A histidine on a helix of the target, a phage tail assembly protein from Faecalibacterium, lies in a site that also spans an aliphatic patch, a charged ridge and a short turn. The binder is an antibody Fv, numbered sequentially along each chain. All structures and binding outcomes described here come from computation, not measurement.

Target: MEDKKLTLAPEVEEPETAEDTNELYIKFAKPYTFGDKTYTGIDLSGLEDVNGAVLKEAGRVVQKLNKGINPATVEMTMEYAVYMAHHVTNLPSDFFWGLRAPDLVSVKGAVVGFLYGGDGED

Starting design: VH: EVQLVESGGGLVQPGGSLRLSCAASGFTLSIGNMHWVRQAPGKGLEWVASIYLNKNERYYADSVKGRFTISADTSKNTAYLQMNSLRAEDTAVYYCARDEYFMDLQYWGQGTLVTVSS VL: DIQMTQSPSSLSASVGDRVTITCRASQSIDTVLAWYQQKPGKAPKLLIYSASRRASGVPSRFSGSRSGTDFTLTISSLQPEDFATYYCQQRVSYPWTFGQGTKVEIK

The predicted pose of the binder on its target:
């Protein structure tokens, strides 16, 4: 195996919009067909408008679906991330459960990153 | 416990108006959604309208678009369906319903009857 | 618009029978299909969501399955309280549409 087989162009591929792209826009690795529509990404910018009532409700629903779950772990579950993504996009939860794993992980990363993005401890 | 109670149904002449109410308890409407589904006597279920308060999004069936308006008053935890230019074919029991994300329409009210006749 | 076609429109069965109701979508709806039970004079009650998941409190004799755009509700052993009308519904795209209903009657 040769690490020299990776050839990277100079920074000619830095897209004009890469640094200005909405950080809560999730671009899918490949087009995703759900129902009769094809998605290249989704916009999670609605996370900026959620409040403590939404977080409390998300926690309640996850605990209802997973009786006996340790409450301290609820915010790190995939179910919590899917709840938040569903809430801000109005896409059905089936949409998110059907995503390819890297894309679903990116969605979760955006949710977790928003919640723990250094807005202050506690 | 989540509970939905419809009111405001009744008899109205064609071309008239009614406002239906759906009073919610057991959850905070401002973070949720509300839907209206109707059922004409002896017939099946028909989706009418939806409101999502988090994005201020509203959706309507083609049969009611332009005549019906879905809205909410979060201070009263109540959703509304304003029905204008009513027609005989709008005669139905009107249900309000709510989903709990991950599950479809889990909660339904008891329904309120709207009769449109001369 | 996505059409939901249920079959049969009605059936007669005895307590203990295995009952199968089919719903076909006119185009892909993935797994975004629900089954509702409705008794006369009552609001619909959710039985199955996401094609195959039972709602809370729904007996295990109810099950749902999917094959492409064909969806099936099965009642493995019919009980007296199961005589009702059943509706499927898709919520993948607006307008949300219901099947026309299947009435299950006592033989």

Each variant is compared with its parent, the best design so far. Residues not labelled heavy-chain or light-chain are the target's.

## Light-chain D30Y

Light-chain D30, in CDR-L1, rests against F34. Replacing it with tyrosine is expected to hurt greatly. The variant cannot be placed reliably on the target, so no contacts explain the loss, though the ring may be too bulky here.

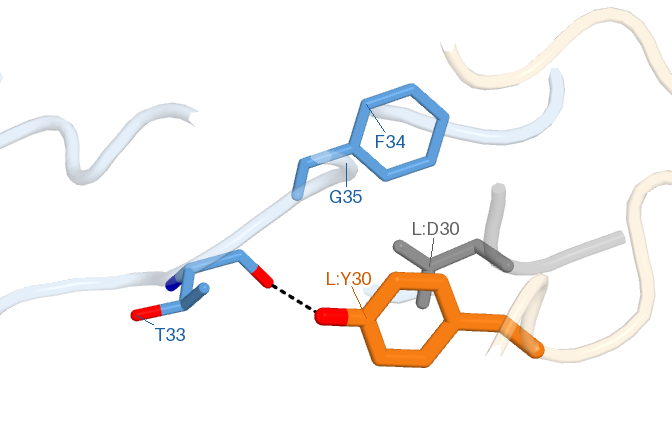
Light-chain D30Y beside target T33, F34 and G35, with the old side chain gray, the new one orange and the target blue. Dashes in these pictures mark polar contacts in a single prediction; only those that persist from model to model count as bonds in the text.

## Heavy-chain E100F and F102Y

In CDR-H3, heavy-chain E100 forms salt bridges with R60 and K64, despite nearby E57. Heavy-chain F102 nestles among V61, L65, E79, V82, Y83 and S93. The double replacement is a far poorer predicted binder. Its pose is uncertain, but removing a charge partner and adding a hydroxyl to a largely nonpolar pocket could each be costly.

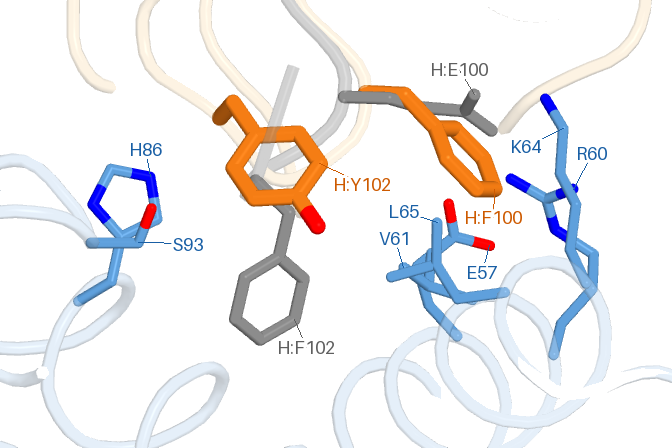
Heavy-chain E100F and F102Y, laid onto the parent's pose, near target R60, V61, K64 and L65.

## Heavy-chain Y52R and N54W

In CDR-H2, heavy-chain Y52 touches N90, while heavy-chain N54 contacts H87 and hydrogen-bonds to its backbone. The predicted effect is positive, and this variant becomes the parent. In a shifted pose, the arginine keeps N90 and takes over the backbone bond, while the tryptophan covers G46, D49, V50, H87 and V88. The pair probably buries more surface without sacrificing the polar link.

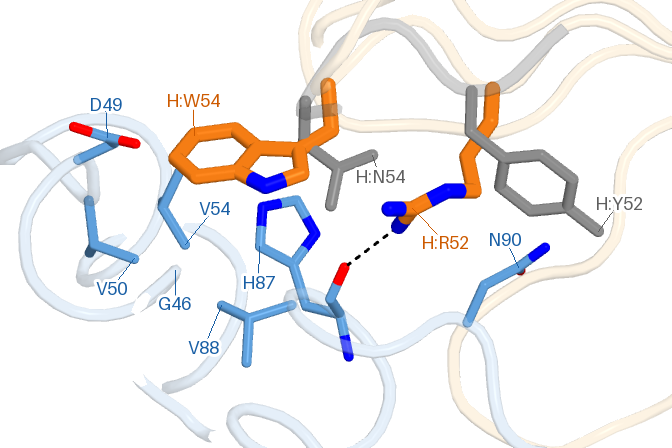
Heavy-chain Y52R and N54W with target G46, D49, V50, H87, V88 and N90.

## Light-chain V92Y

Light-chain V92, in CDR-L3, only grazes F34. Tyrosine is predicted to strengthen binding and is carried forward. It lies along F34, G35 and D36, hydrogen-bonding to the backbone of F34 and D36 and to the D36 side chain. Its length and hydroxyl apparently suit a turn that valine scarcely reaches.

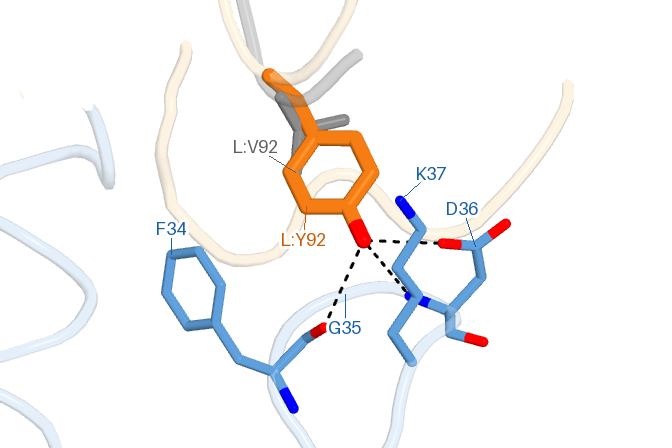
Light-chain V92Y against target F34, G35, D36 and K37.

## Heavy-chain R52Y and W54N

These replacements restore the original CDR-H2. In the parent, the arginine bonds to the H87 backbone and touches N90, and the tryptophan covers G46, D49, H87 and V88. Reversion is expected to reduce affinity sharply. Bonds to H87 and N90 form, but the broad coverage disappears, and light-chain Q27 and S28 lose the turn. Hydrogen bonds alone seem a poor substitute for that surface.

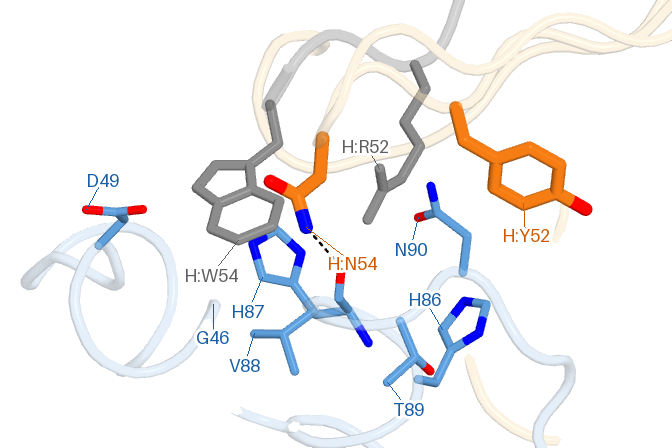
Heavy-chain R52Y and W54N near target G46, D49, H87, V88 and N90.

## Heavy-chain F102Y and light-chain Y92F

One hydroxyl is added and another removed. Heavy-chain F102 here contacts L65, E79, V82, S93 and W97, and light-chain Y92 bonds to F34 and D36. The predicted effect is negative. The heavy-chain ring moves to Y83 and H86, while the light-chain ring keeps F34 and G35 but loses its hydrogen bonds. Either change could be responsible.

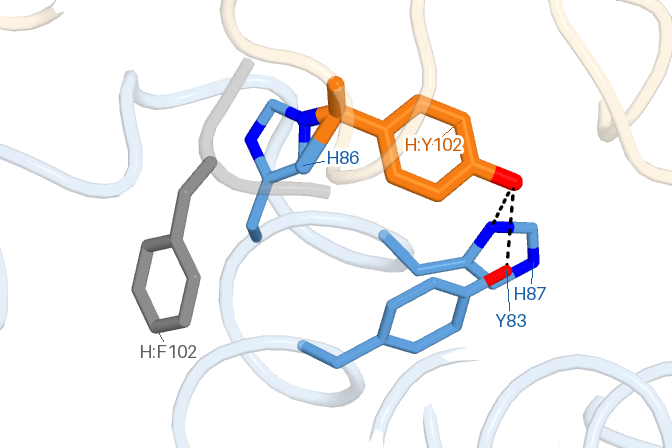
Heavy-chain F102Y, with the parent laid onto the new pose, beside target Y83, H86 and H87.

## Heavy-chain W54K and Y101Q

Heavy-chain W54 spreads from G46 to V88, and heavy-chain Y101 touches V61, V82 and Y83, bonding to the Y83 backbone. Together the replacements are predicted to weaken binding considerably. Lysine hardly reaches H87, and glutamine meets L65 and Y83. Losing the tryptophan's broad face is a plausible cause, although a polar amide may also suit the aliphatic patch poorly.

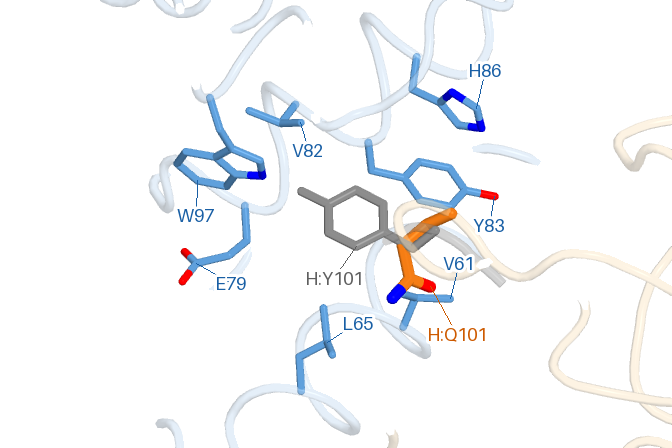
Heavy-chain Y101Q among target V61, L65, V82 and Y83.

## Heavy-chain G32H and Y101A

Heavy-chain G32, in CDR-H1, has no stable target contact, whereas heavy-chain Y101 lies against V61, V82 and Y83. This variant is a better predicted binder and becomes the parent. Histidine reaches E57, and alanine retains V61 and Y83. As the pose shifts, heavy-chain R52 gains a bond to the V88 backbone and heavy-chain W54 reaches V50, though heavy-chain Y107 loses its bond to K64. The smaller residue may let CDR-H2 settle closer, but neither replacement is tested alone.

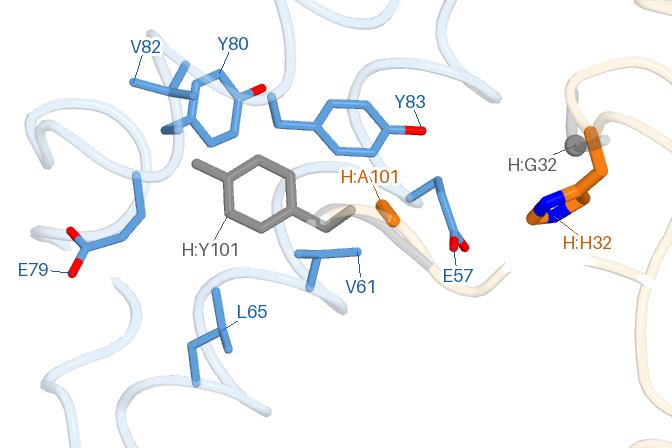
Heavy-chain G32H and Y101A with target E57, V61, V82 and Y83.

## Light-chain Q27K and T31N

Light-chain Q27 hydrogen-bonds to D36, and light-chain T31 to D94. Predicted binding is essentially unchanged, so the parent stays. Both new side chains merely brush their former partners, while heavy-chain Y107 regains K64. The lost bonds may contribute little, or the regained one may compensate.

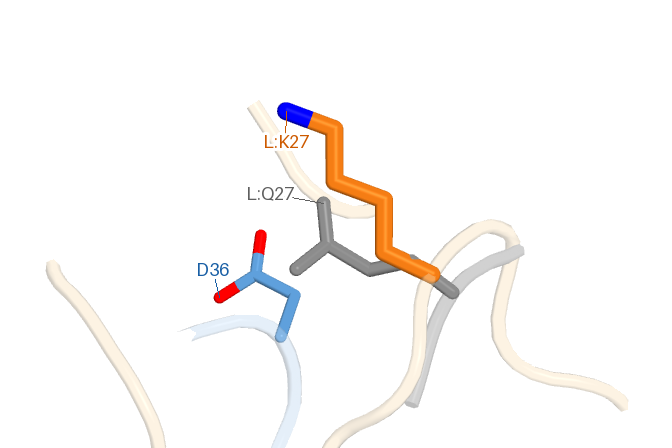
Light-chain Q27K beside target D36.

## Heavy-chain F102W

Heavy-chain F102 occupies the pocket of V61, L65, E79, V82, Y83 and S93. Tryptophan is expected neither to help nor to hurt, and is not adopted. It trades V61 and E79 for H86, and heavy-chain M103 reaches L65. The pocket apparently accepts a larger nonpolar ring without rewarding it.

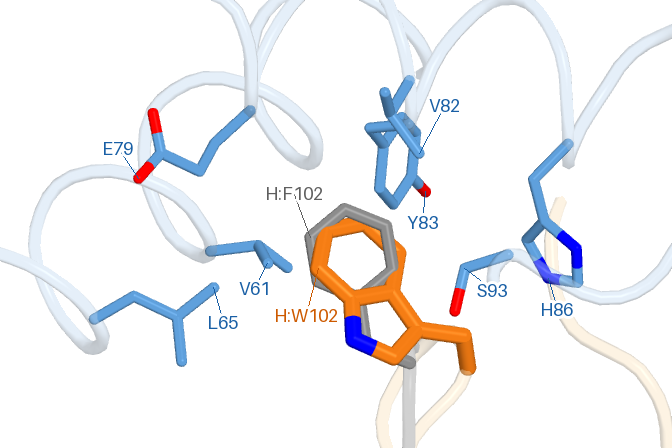
Heavy-chain F102W among target V61, L65, V82, Y83, H86 and S93.

## Heavy-chain K55S and Y107W

Heavy-chain K55 forms a salt bridge with D49, while heavy-chain Y107 only skims K64. The predicted effect is strongly negative. Serine makes no lasting contact, and tryptophan gains nothing. The pose moves, heavy-chain R52 loses V88, and heavy-chain W54 loses G46 and V88. The salt bridge may therefore steady CDR-H2, though the added bulk could also cause the shift.

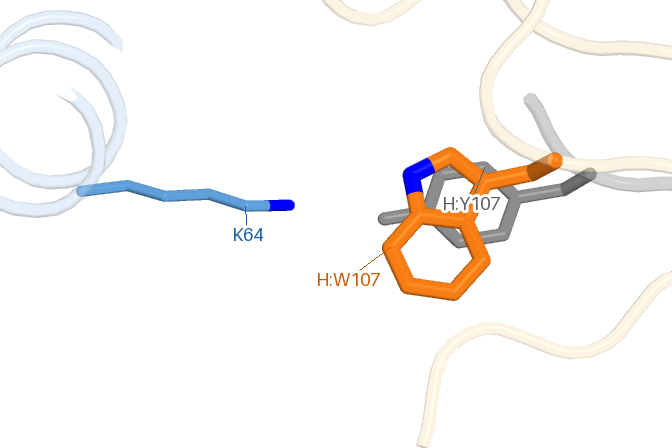
Heavy-chain Y107W beside target K64.

## Light-chain S28D

Light-chain S28 touches G35 and bonds to its backbone. Aspartate is about as good a predicted binder, and the parent is retained. It keeps the contact in a shifted pose but loses the bond, which suggests that this bond is dispensable.

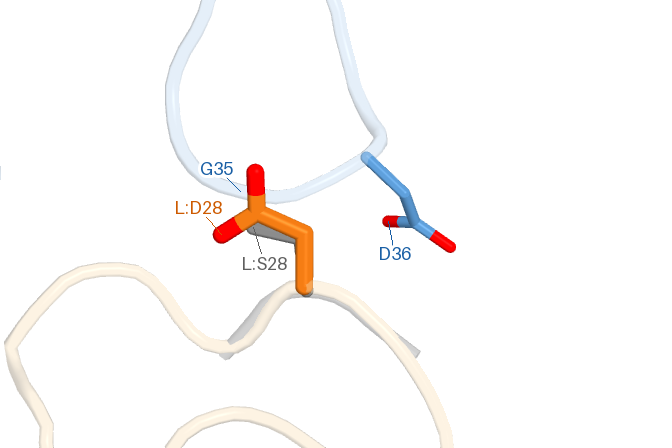
Light-chain S28D near target G35 and D36.

## Heavy-chain F102I and light-chain D30K

Heavy-chain F102 fills its pocket, and light-chain D30 now touches F34 and bonds to the G35 backbone. The pair is expected to reduce affinity. Isoleucine keeps most pocket contacts, and lysine bonds to the T33 backbone instead. The shifted pose adds heavy-chain links to E57 and N90, but light-chain Q27 and S28 lose their bonds. A loosened hold on the turn, or a poorer fit without the ring, may outweigh the gains.

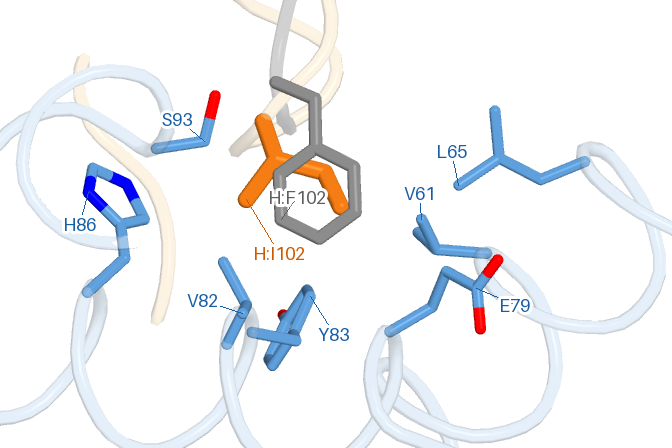
Heavy-chain F102I among target V61, L65, V82, Y83, H86 and S93.

## Light-chain S28R and D30Q

Light-chain S28 and D30 both bond to the G35 backbone, and the aspartate also touches F34. These replacements are expected to hurt. Arginine preserves its bond, but glutamine keeps only the F34 contact, and light-chain Y92 no longer rests against D36 as the pose shifts. Longer side chains may fit this turn less closely.

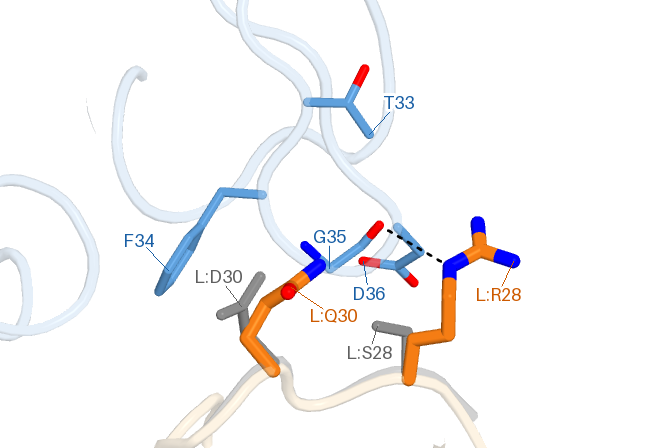
Light-chain S28R and D30Q along target T33, F34, G35 and D36.

## The resulting design

The best design carries heavy-chain G32H, Y52R, N54W and Y101A with light-chain V92Y. It is a far better predicted binder than the start, with a confidently modelled interface.

Final design: VH: EVQLVESGGGLVQPGGSLRLSCAASGFTLSIHNMHWVRQAPGKGLEWVASIRLWKNERYYADSVKGRFTISADTSKNTAYLQMNSLRAEDTAVYYCARDEAFMDLQYWGQGTLVTVSS VL: DIQMTQSPSSLSASVGDRVTITCRASQSIDTVLAWYQQKPGKAPKLLIYSASRRASGVPSRFSGSRSGTDFTLTISSLQPEDFATYYCQQRYSYPWTFGQGTKVEIK

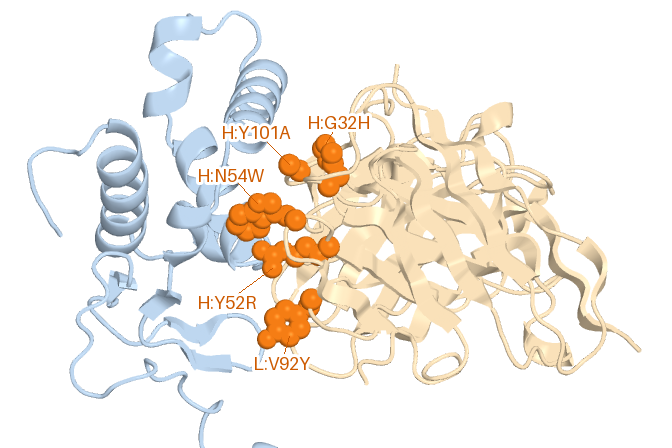
The final complex, with the target pale blue, the binder pale orange and the replaced side chains as orange spheres.

Around H87, the predictions favor a broad aromatic at heavy-chain 54, paired with arginine at heavy-chain 52 to bond to the target backbone and lysine at heavy-chain 55 to meet D49. The pocket lined by L65 and V82 suits phenylalanine or tryptophan at heavy-chain 102. Next to it, alanine at heavy-chain 101 is favored together with histidine at heavy-chain 32, and glutamate at heavy-chain 100 complements R60 and K64. The F34 to D36 turn favors tyrosine at light-chain 92 and the short aspartate at light-chain 30, while light-chain 27, 28 and 31 tolerate some change.

The predictions argue against longer side chains at light-chain 30. On the evidence of paired replacements only, they also disfavor losing the ring at heavy-chain 54, tyrosine or isoleucine at heavy-chain 102, and removing the charges at heavy-chain 55 and 100.